# Designing a minibinder against a cupin domain

The surface covered by the binder spanned several strands and loops of a cupin domain-containing protein from Acidobacteriota, along with a short helix near its C-terminus. It mixed hydrophobic side chains, charged groups and exposed backbone. The 82-residue minibinder faced it mainly with its second and third helices.

Target sequence: MNLYNWTEIPEEQLNPMISRQMIHTETMTVARLRLRKGALVPLHNHINEQISMVERGKLRFVIAGEERIVTGGQIVAIPANAPHLVEALEESLATDLFSPIREDWIRGDDAYLRAPVNLP

Starting binder: GEEEEISLAEFREKFEEIVKEAKKYEGNPAAQIILRIMLRSFEYFVENGFSAKERQNFLKNARMMIDRMKARQEEKEKKKKQ

Predicted structure:
């Protein structure tokens, strides 16, 4: 049995506004994302189906042309290949699940999250 | 190699066409929000030097996003015309 503790998982600062911790199993990725108020995950897609569980805060999701505000205790599903973006309306913490594993993140193909952003 | 199929200028022009279409629905507050966030996302891609392929993928995603927004708004307008 593999047991993980978030306090022992390295936290990577992707840009000034967003940090990520991640765990990869054989078929899934589990990520914890911390977003400062105003953070933007820009419009993108990926092959992975995604579940986003908002632990606290307030995130605006725009998924395939539909806008939803998601707060603590709520869960949103993002279909495979669906275009989406996320804006943090408050400081937020979310746990994201992906299947299959985020091979792009493993190989470092994640520039859309790392570039300096939030220009006035 | 260099991505020759879409320049930054072409990228901007094509996105502006999508925005122009979407602006016809600005009377809807939800459409205003989606448009604002799309514009923030576009500027992010402009400023961070993504490849022509990544720009093309962004345009595809933006088109899909806006088409879905328009369809939802048109359904709402049909329901109001009773």
């Amino acid at each position: 049995m593999n047991l993980y503790n978030w306090t022992e998982i390295p936290e990577e600062q992707l840009n000034p506004m967003i940090s990520r911790q991640m765990i990869h199993t054989e078929t899934m990725t589990v990520a914890r994302l911390r977003l400062r108020k105003g953070a933007l995950v820009p419009l993108h897609n990926h092959i992975n189906e995604q579940i986003s569980m908002v632990e606290r805060g307030k995130l605006r999701f725009v998924i395939a042309g539909e806008e939803r505000i998601v707060t603590g205790g709520q869960i949103v599903a993002i279909p495979a290949n669906a275009p989406h973006l996320v804006e943090a309306l408050e400081e937020s913490l979310a746990t994201d699940l992906f299947s299959p594993i985020r091979e792009d993140w493993i190989r470092g193909d994640d520039a859309y999250l790392r570039a300096p952003v939030n220009l006035p | 190699g260099e991505e020759e199929e879409i320049s930054l200028a072409e990228f901007r022009e094509k996105f502006e066409e999508i925005v122009k279409e979407a602006k016809k629905y600005e009377g809807n507050p939800a459409a205003q929000i989606i448009l604002r966030i799309m514009l923030r996302s576009f500027e992010y891609f402009v400023e961070n030097g993504f490849s022509a392929k990544e720009r093309q993928n962004f345009l595809k995603n933006a088109r899909m996003m806006i088409d879905r927004m328009k369809a939802r708004q048109e359904e709402k307008e049909k329901k109001k015309k009773q």

All structures and outcomes here were computed, and none was tested by experiment. Each variant carried one binder mutation and was compared with the working design, the best one found up to that point.

## 1. R36Y

Binder Arg36, on helix 2, formed a salt bridge with target Glu87 while lying near the like charge of target Arg60. With tyrosine there, the design was predicted to bind worse. No reliable pose emerged, and losing the salt bridge probably cost more than relieving the repulsion gained.

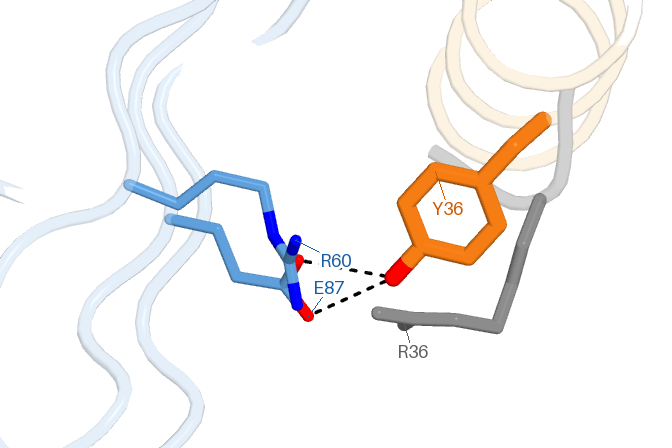
R36Y near target Arg60 and Glu87, with the old side chain in gray, the new one in orange and target residues in blue. Here and below, any dashes link polar atoms that lie close in one sampled model; the text follows the consensus of the predictions, so the two can differ.

## 2. R40N

One helical turn along, binder Arg40 also paired with target Glu87, lay against Leu40 and hydrogen-bonded to the Gly38 backbone. Predicted binding was far worse with asparagine. The complex could not be modelled confidently; a short, neutral side chain presumably could not span these partners.

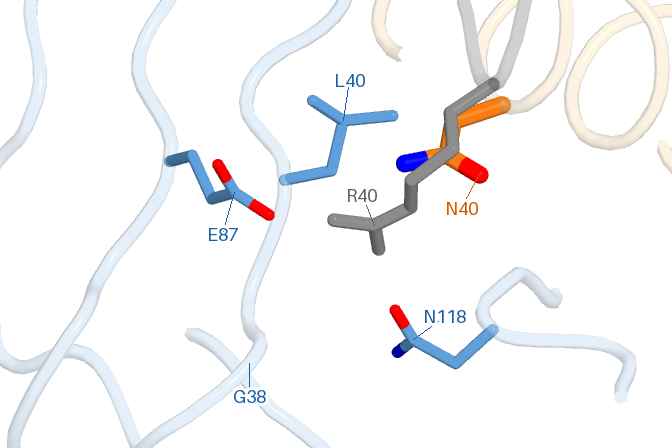
R40N overlaid on the earlier pose, with target Gly38, Leu40, Glu87 and Asn118.

## 3. R36T

Threonine next replaced binder Arg36, the residue beside target Arg60 and Glu87. This variant was predicted to bind far worse, and its placement was uncertain. A large and a small neutral residue had now both fallen short, suggesting that the positive charge mattered.

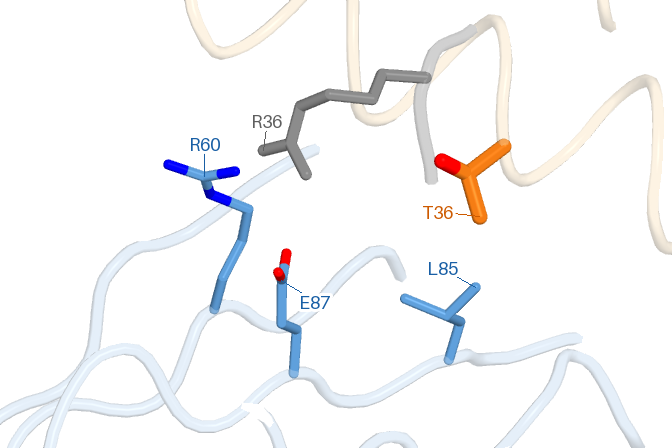
R36T with target Arg60, Leu85 and Glu87.

## 4. R40S

Serine took the place of binder Arg40, which bridged target Gly38, Leu40 and Glu87. The prediction was for far worse binding, without a dependable pose. Serine can form hydrogen bonds, but it likely lacked the necessary reach.

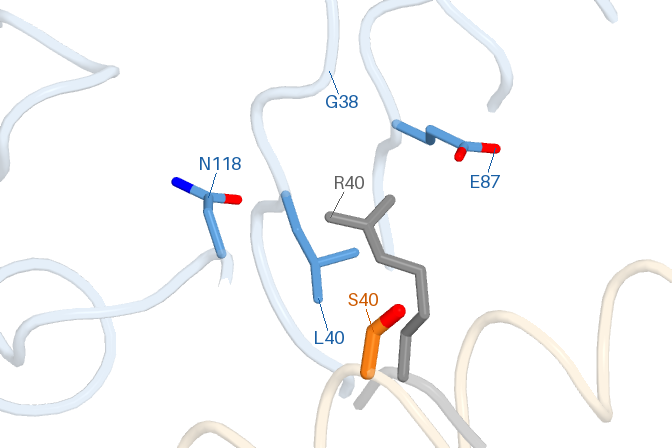
R40S superimposed on the earlier pose, with target Gly38, Leu40, Glu87 and Asn118.

## 5. I33L

Binder Ile33, on helix 2, rested against target Arg60 and Glu67. Its isomer leucine was predicted to bind worse. No trustworthy pose was available to explain why, though moving the side-chain branch may have spoiled the fit.

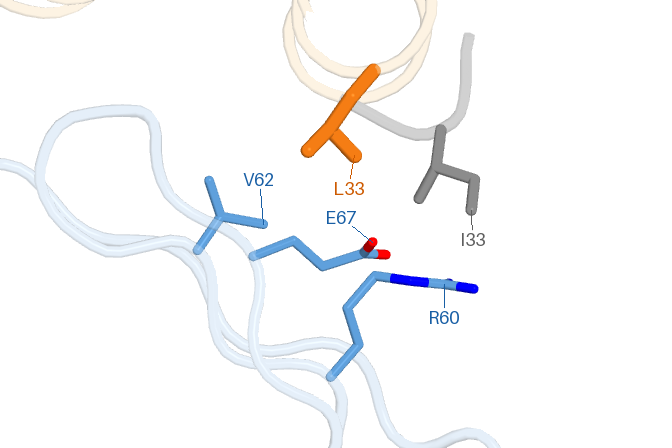
I33L with target Arg60, Val62 and Glu67.

## 6. R72K

On helix 3, binder Arg72 lay against target Glu66 and formed a salt bridge with it. Lysine left predicted binding about the same, so arginine stayed. Lys72 only grazed Glu66. Elsewhere, binder Lys53 gained a salt bridge to target Asp109, while binder Tyr44 lost its contacts with target Tyr112. Keeping the charge, or these offsetting shifts, may explain the tie.

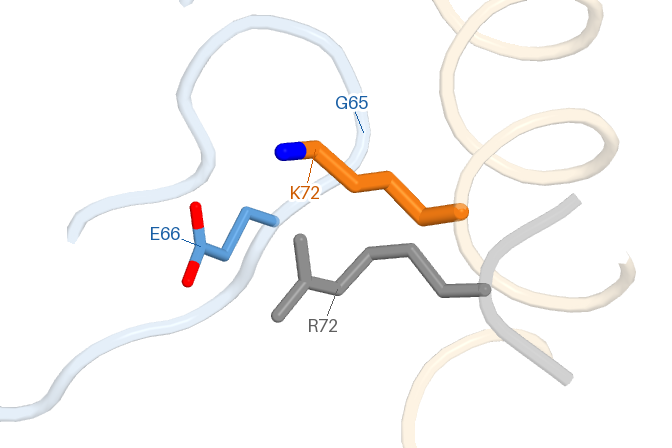
R72K with target Gly65 and Glu66.

## 7. Y44W

Binder Tyr44, on helix 2, touched target Pro42, Tyr112 and Ala115 and hydrogen-bonded to the Tyr112 backbone. The tryptophan variant was predicted to bind far better and became the working design.

Trp44 kept Pro42 but exchanged the other partners for target Asn15 and Arg114. Binder Met69 replaced Met65 against target Gly65, and binder Glu54 no longer sat near the like-charged target Asp109. The larger ring probably covered more surface, and the eased repulsion may have helped.

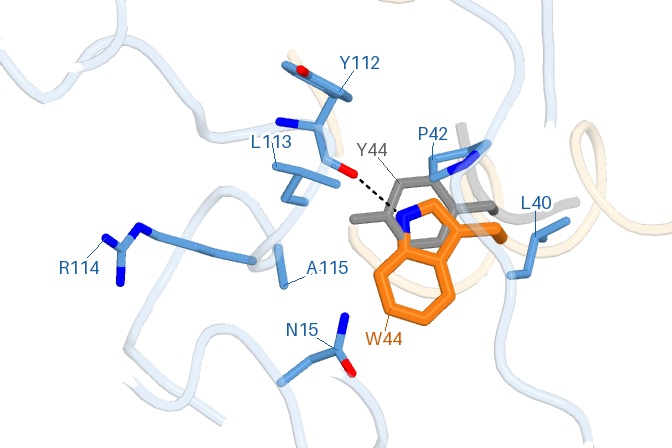
Y44W with target Asn15, Leu40, Pro42 and Tyr112 through Ala115.

## 8. M64I

Binder Met64, on helix 3, sat against target Pro83. Isoleucine made predicted binding far worse, leaving no convincing pose. The contacts offered no clear explanation, since both side chains are hydrophobic and could suit a proline ring.

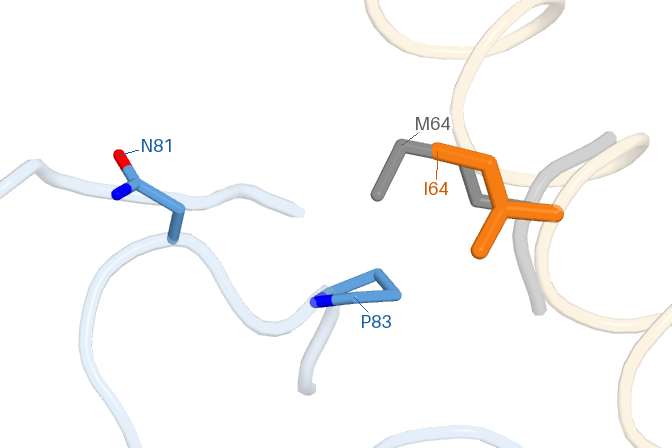
M64I placed on the earlier pose, with target Asn81 and Pro83.

## 9. R72L

In the working design, binder Arg72 hydrogen-bonded to the backbone of target Ala64 as well as pairing with Glu66. With leucine, the binder was predicted to bind far worse and could not be placed reliably. Unlike lysine, leucine offered neither a charge nor a side-chain hydrogen-bond donor, which likely explained the loss.

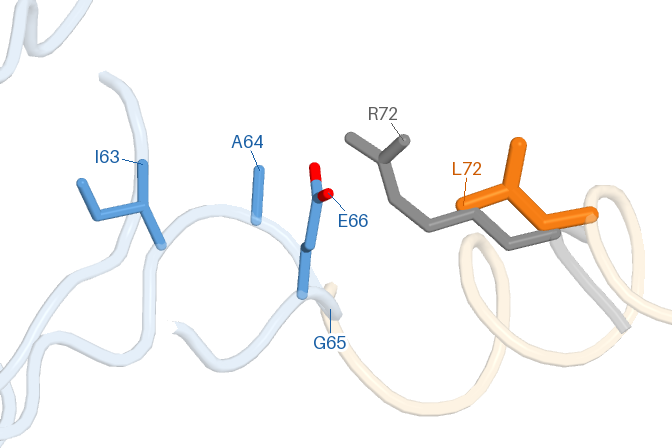
R72L overlaid on the earlier pose, with target Ile63 through Glu66.

## 10. R40K

This mutation put lysine in place of binder Arg40, the partner of target Gly38, Leu40 and Glu87. Far worse binding was predicted, again with an unresolved pose. Charge alone seemed insufficient: arginine's broad guanidinium group can engage a carboxylate and a backbone carbonyl together more readily than lysine's amine can.

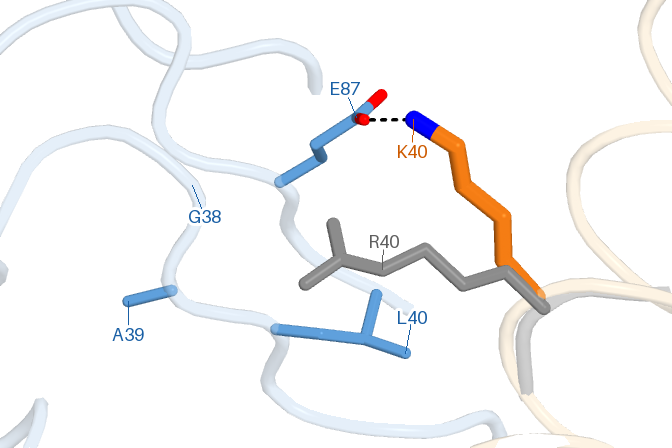
R40K with target Gly38, Ala39, Leu40 and Glu87.

## 11. N48A

Binder Asn48, in the loop after helix 2, touched target Ala115. The alanine variant was predicted to bind better and was carried forward alongside Y44W.

Ala48 merely brushed target Pro116 and Asn118. Binder Phe45 gained contact with target Tyr112, while binder Phe50 and Met69 lost target Ala111 and Gly65, respectively. The benefit was probably indirect, with a smaller residue letting nearby aromatic rings settle differently.

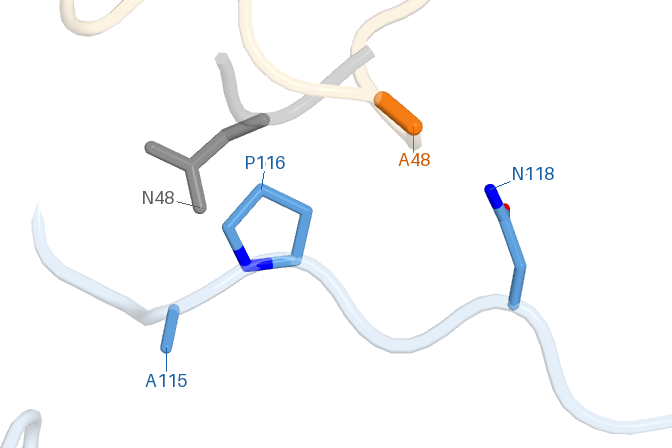
N48A with target Ala115, Pro116 and Asn118.

## 12. R72W

Tryptophan replaced binder Arg72, which still engaged target Glu66 and the Ala64 backbone. Binding was predicted to be far worse, and no credible pose was found. As with leucine, hydrophobic bulk appeared to be a poor substitute for positive charge beside a glutamate.

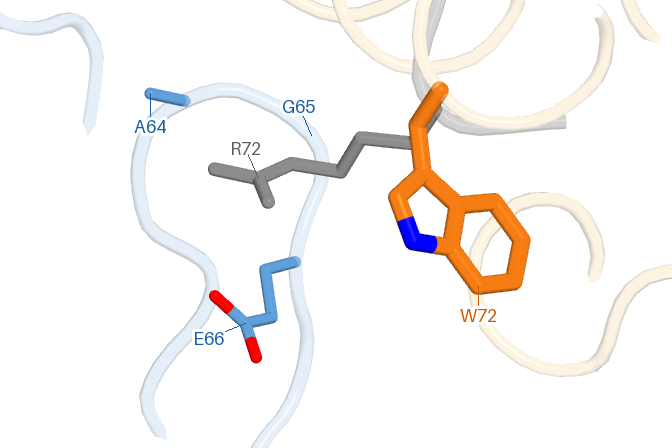
R72W superimposed on the earlier pose, with target Ala64, Gly65 and Glu66.

## 13. F58G

Binder Phe58, on helix 3, made hydrophobic contact with target Leu43. Glycine gave far worse predicted binding and an uncertain pose. Removing the ring probably left a gap, and glycine's flexibility may also have weakened the helix.

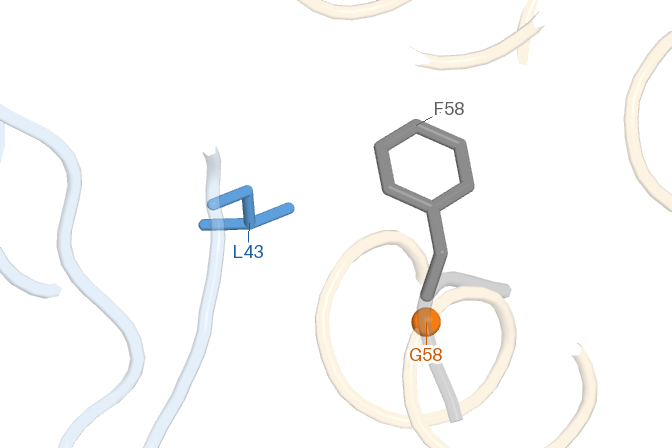
F58G with target Leu43.

## 14. I37L

Binder Ile37, on helix 2, touched target Arg60, Leu85 and Glu87. With leucine the design was predicted to bind better, so this mutation joined Y44W and N48A.

Leu37 kept Leu85 and Glu87 but left Arg60. Binder Ser41 gained packing against target Leu43, binder Trp44 moved from target Asn15 and Arg114 to Tyr112, and binder Phe50 traded target Pro116 for Ala111. Leucine's shape and greater helix propensity may have seated the helix better. The same swap had hurt at binder position 33, so its value depended on the site.

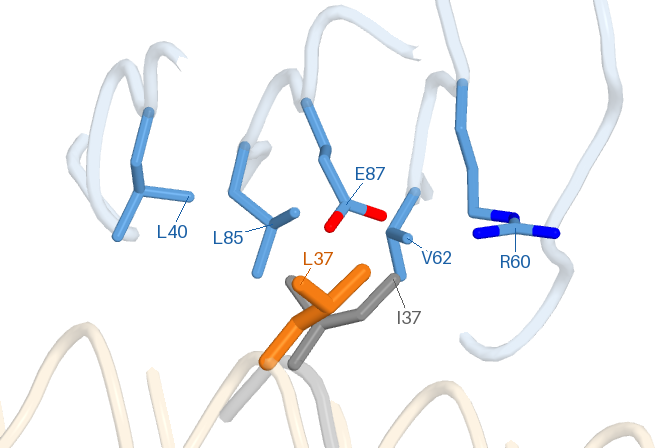
I37L with target Leu40, Arg60, Val62, Leu85 and Glu87.

## 15. M64I

Binder Met64, still against target Pro83, was again changed to isoleucine, now with N48A and I37L present. Predicted binding was essentially unchanged, and methionine was retained. Ile64 preserved the Pro83 contact. The contrast with variant 8 suggested that tolerance here depended on the rest of the interface.

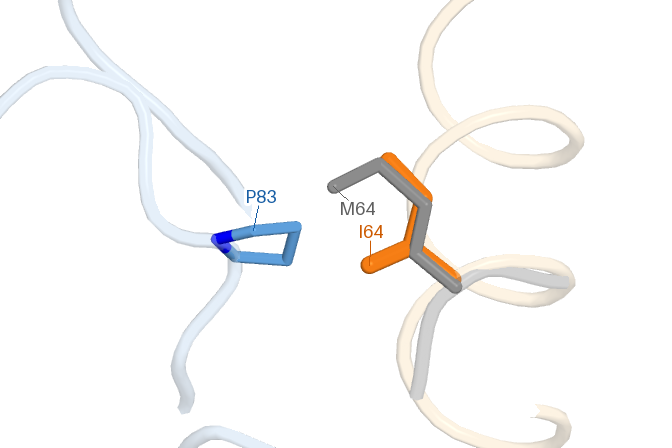
M64I with target Pro83.

## 16. F50V

Binder Phe50, in the loop between helices 2 and 3, lay against target Ala111, Tyr112 and Ala115. Valine was predicted to bind about equally well and was not adopted. Val50 had no consistent target contact, and binder Trp44 lost its hydrogen bond to the target Tyr112 backbone. Binder Glu47 gained contact with target Pro116, perhaps compensating in part.

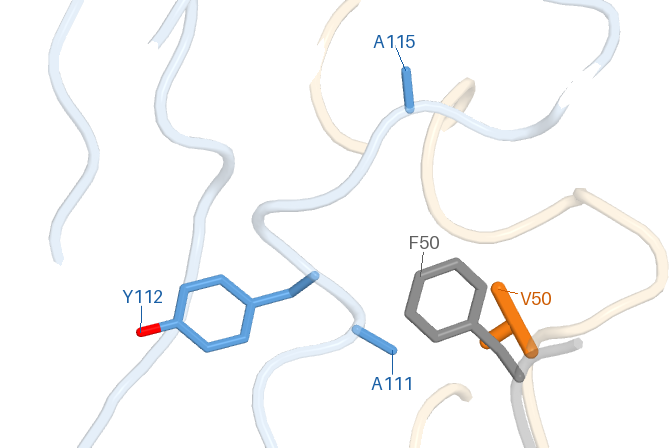
F50V with target Ala111, Tyr112 and Ala115.

## The final design

The best design combined I37L+Y44W+N48A. It was predicted to bind far better than the starting binder, with a confidently modelled interface.

Final binder: GEEEEISLAEFREKFEEIVKEAKKYEGNPAAQIILRLMLRSFEWFVEAGFSAKERQNFLKNARMMIDRMKARQEEKEKKKKQ

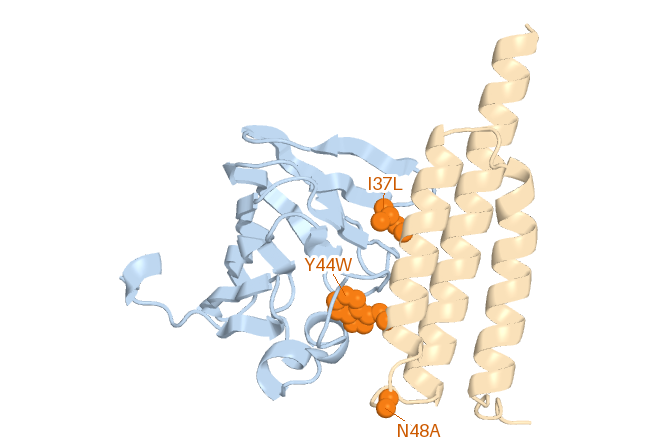
The final complex, with the target in pale blue, the binder in pale orange and the mutated side chains as orange spheres.

## What the target wants from a binder

The predictions favored arginine at binder positions 36 and 40, both paired with target Glu87. Position 40, which also reached the target's Gly38 backbone, did not accept even lysine. Binder position 72 favored a positive residue near target Glu66.

For packing, they favored binder Trp44 against target Pro42 and Tyr112, Leu37 against target Leu85, Ile33 against target Arg60 and Glu67, and Phe58 against target Leu43. Alanine was preferred to asparagine at binder position 48. Binder position 50 tolerated valine, while position 64 tolerated isoleucine only in the later design.

The changes the predictions warned against were neutralizing the binder's arginines at 36, 40 or 72, stripping the ring from Phe58, and treating similar side chains as interchangeable.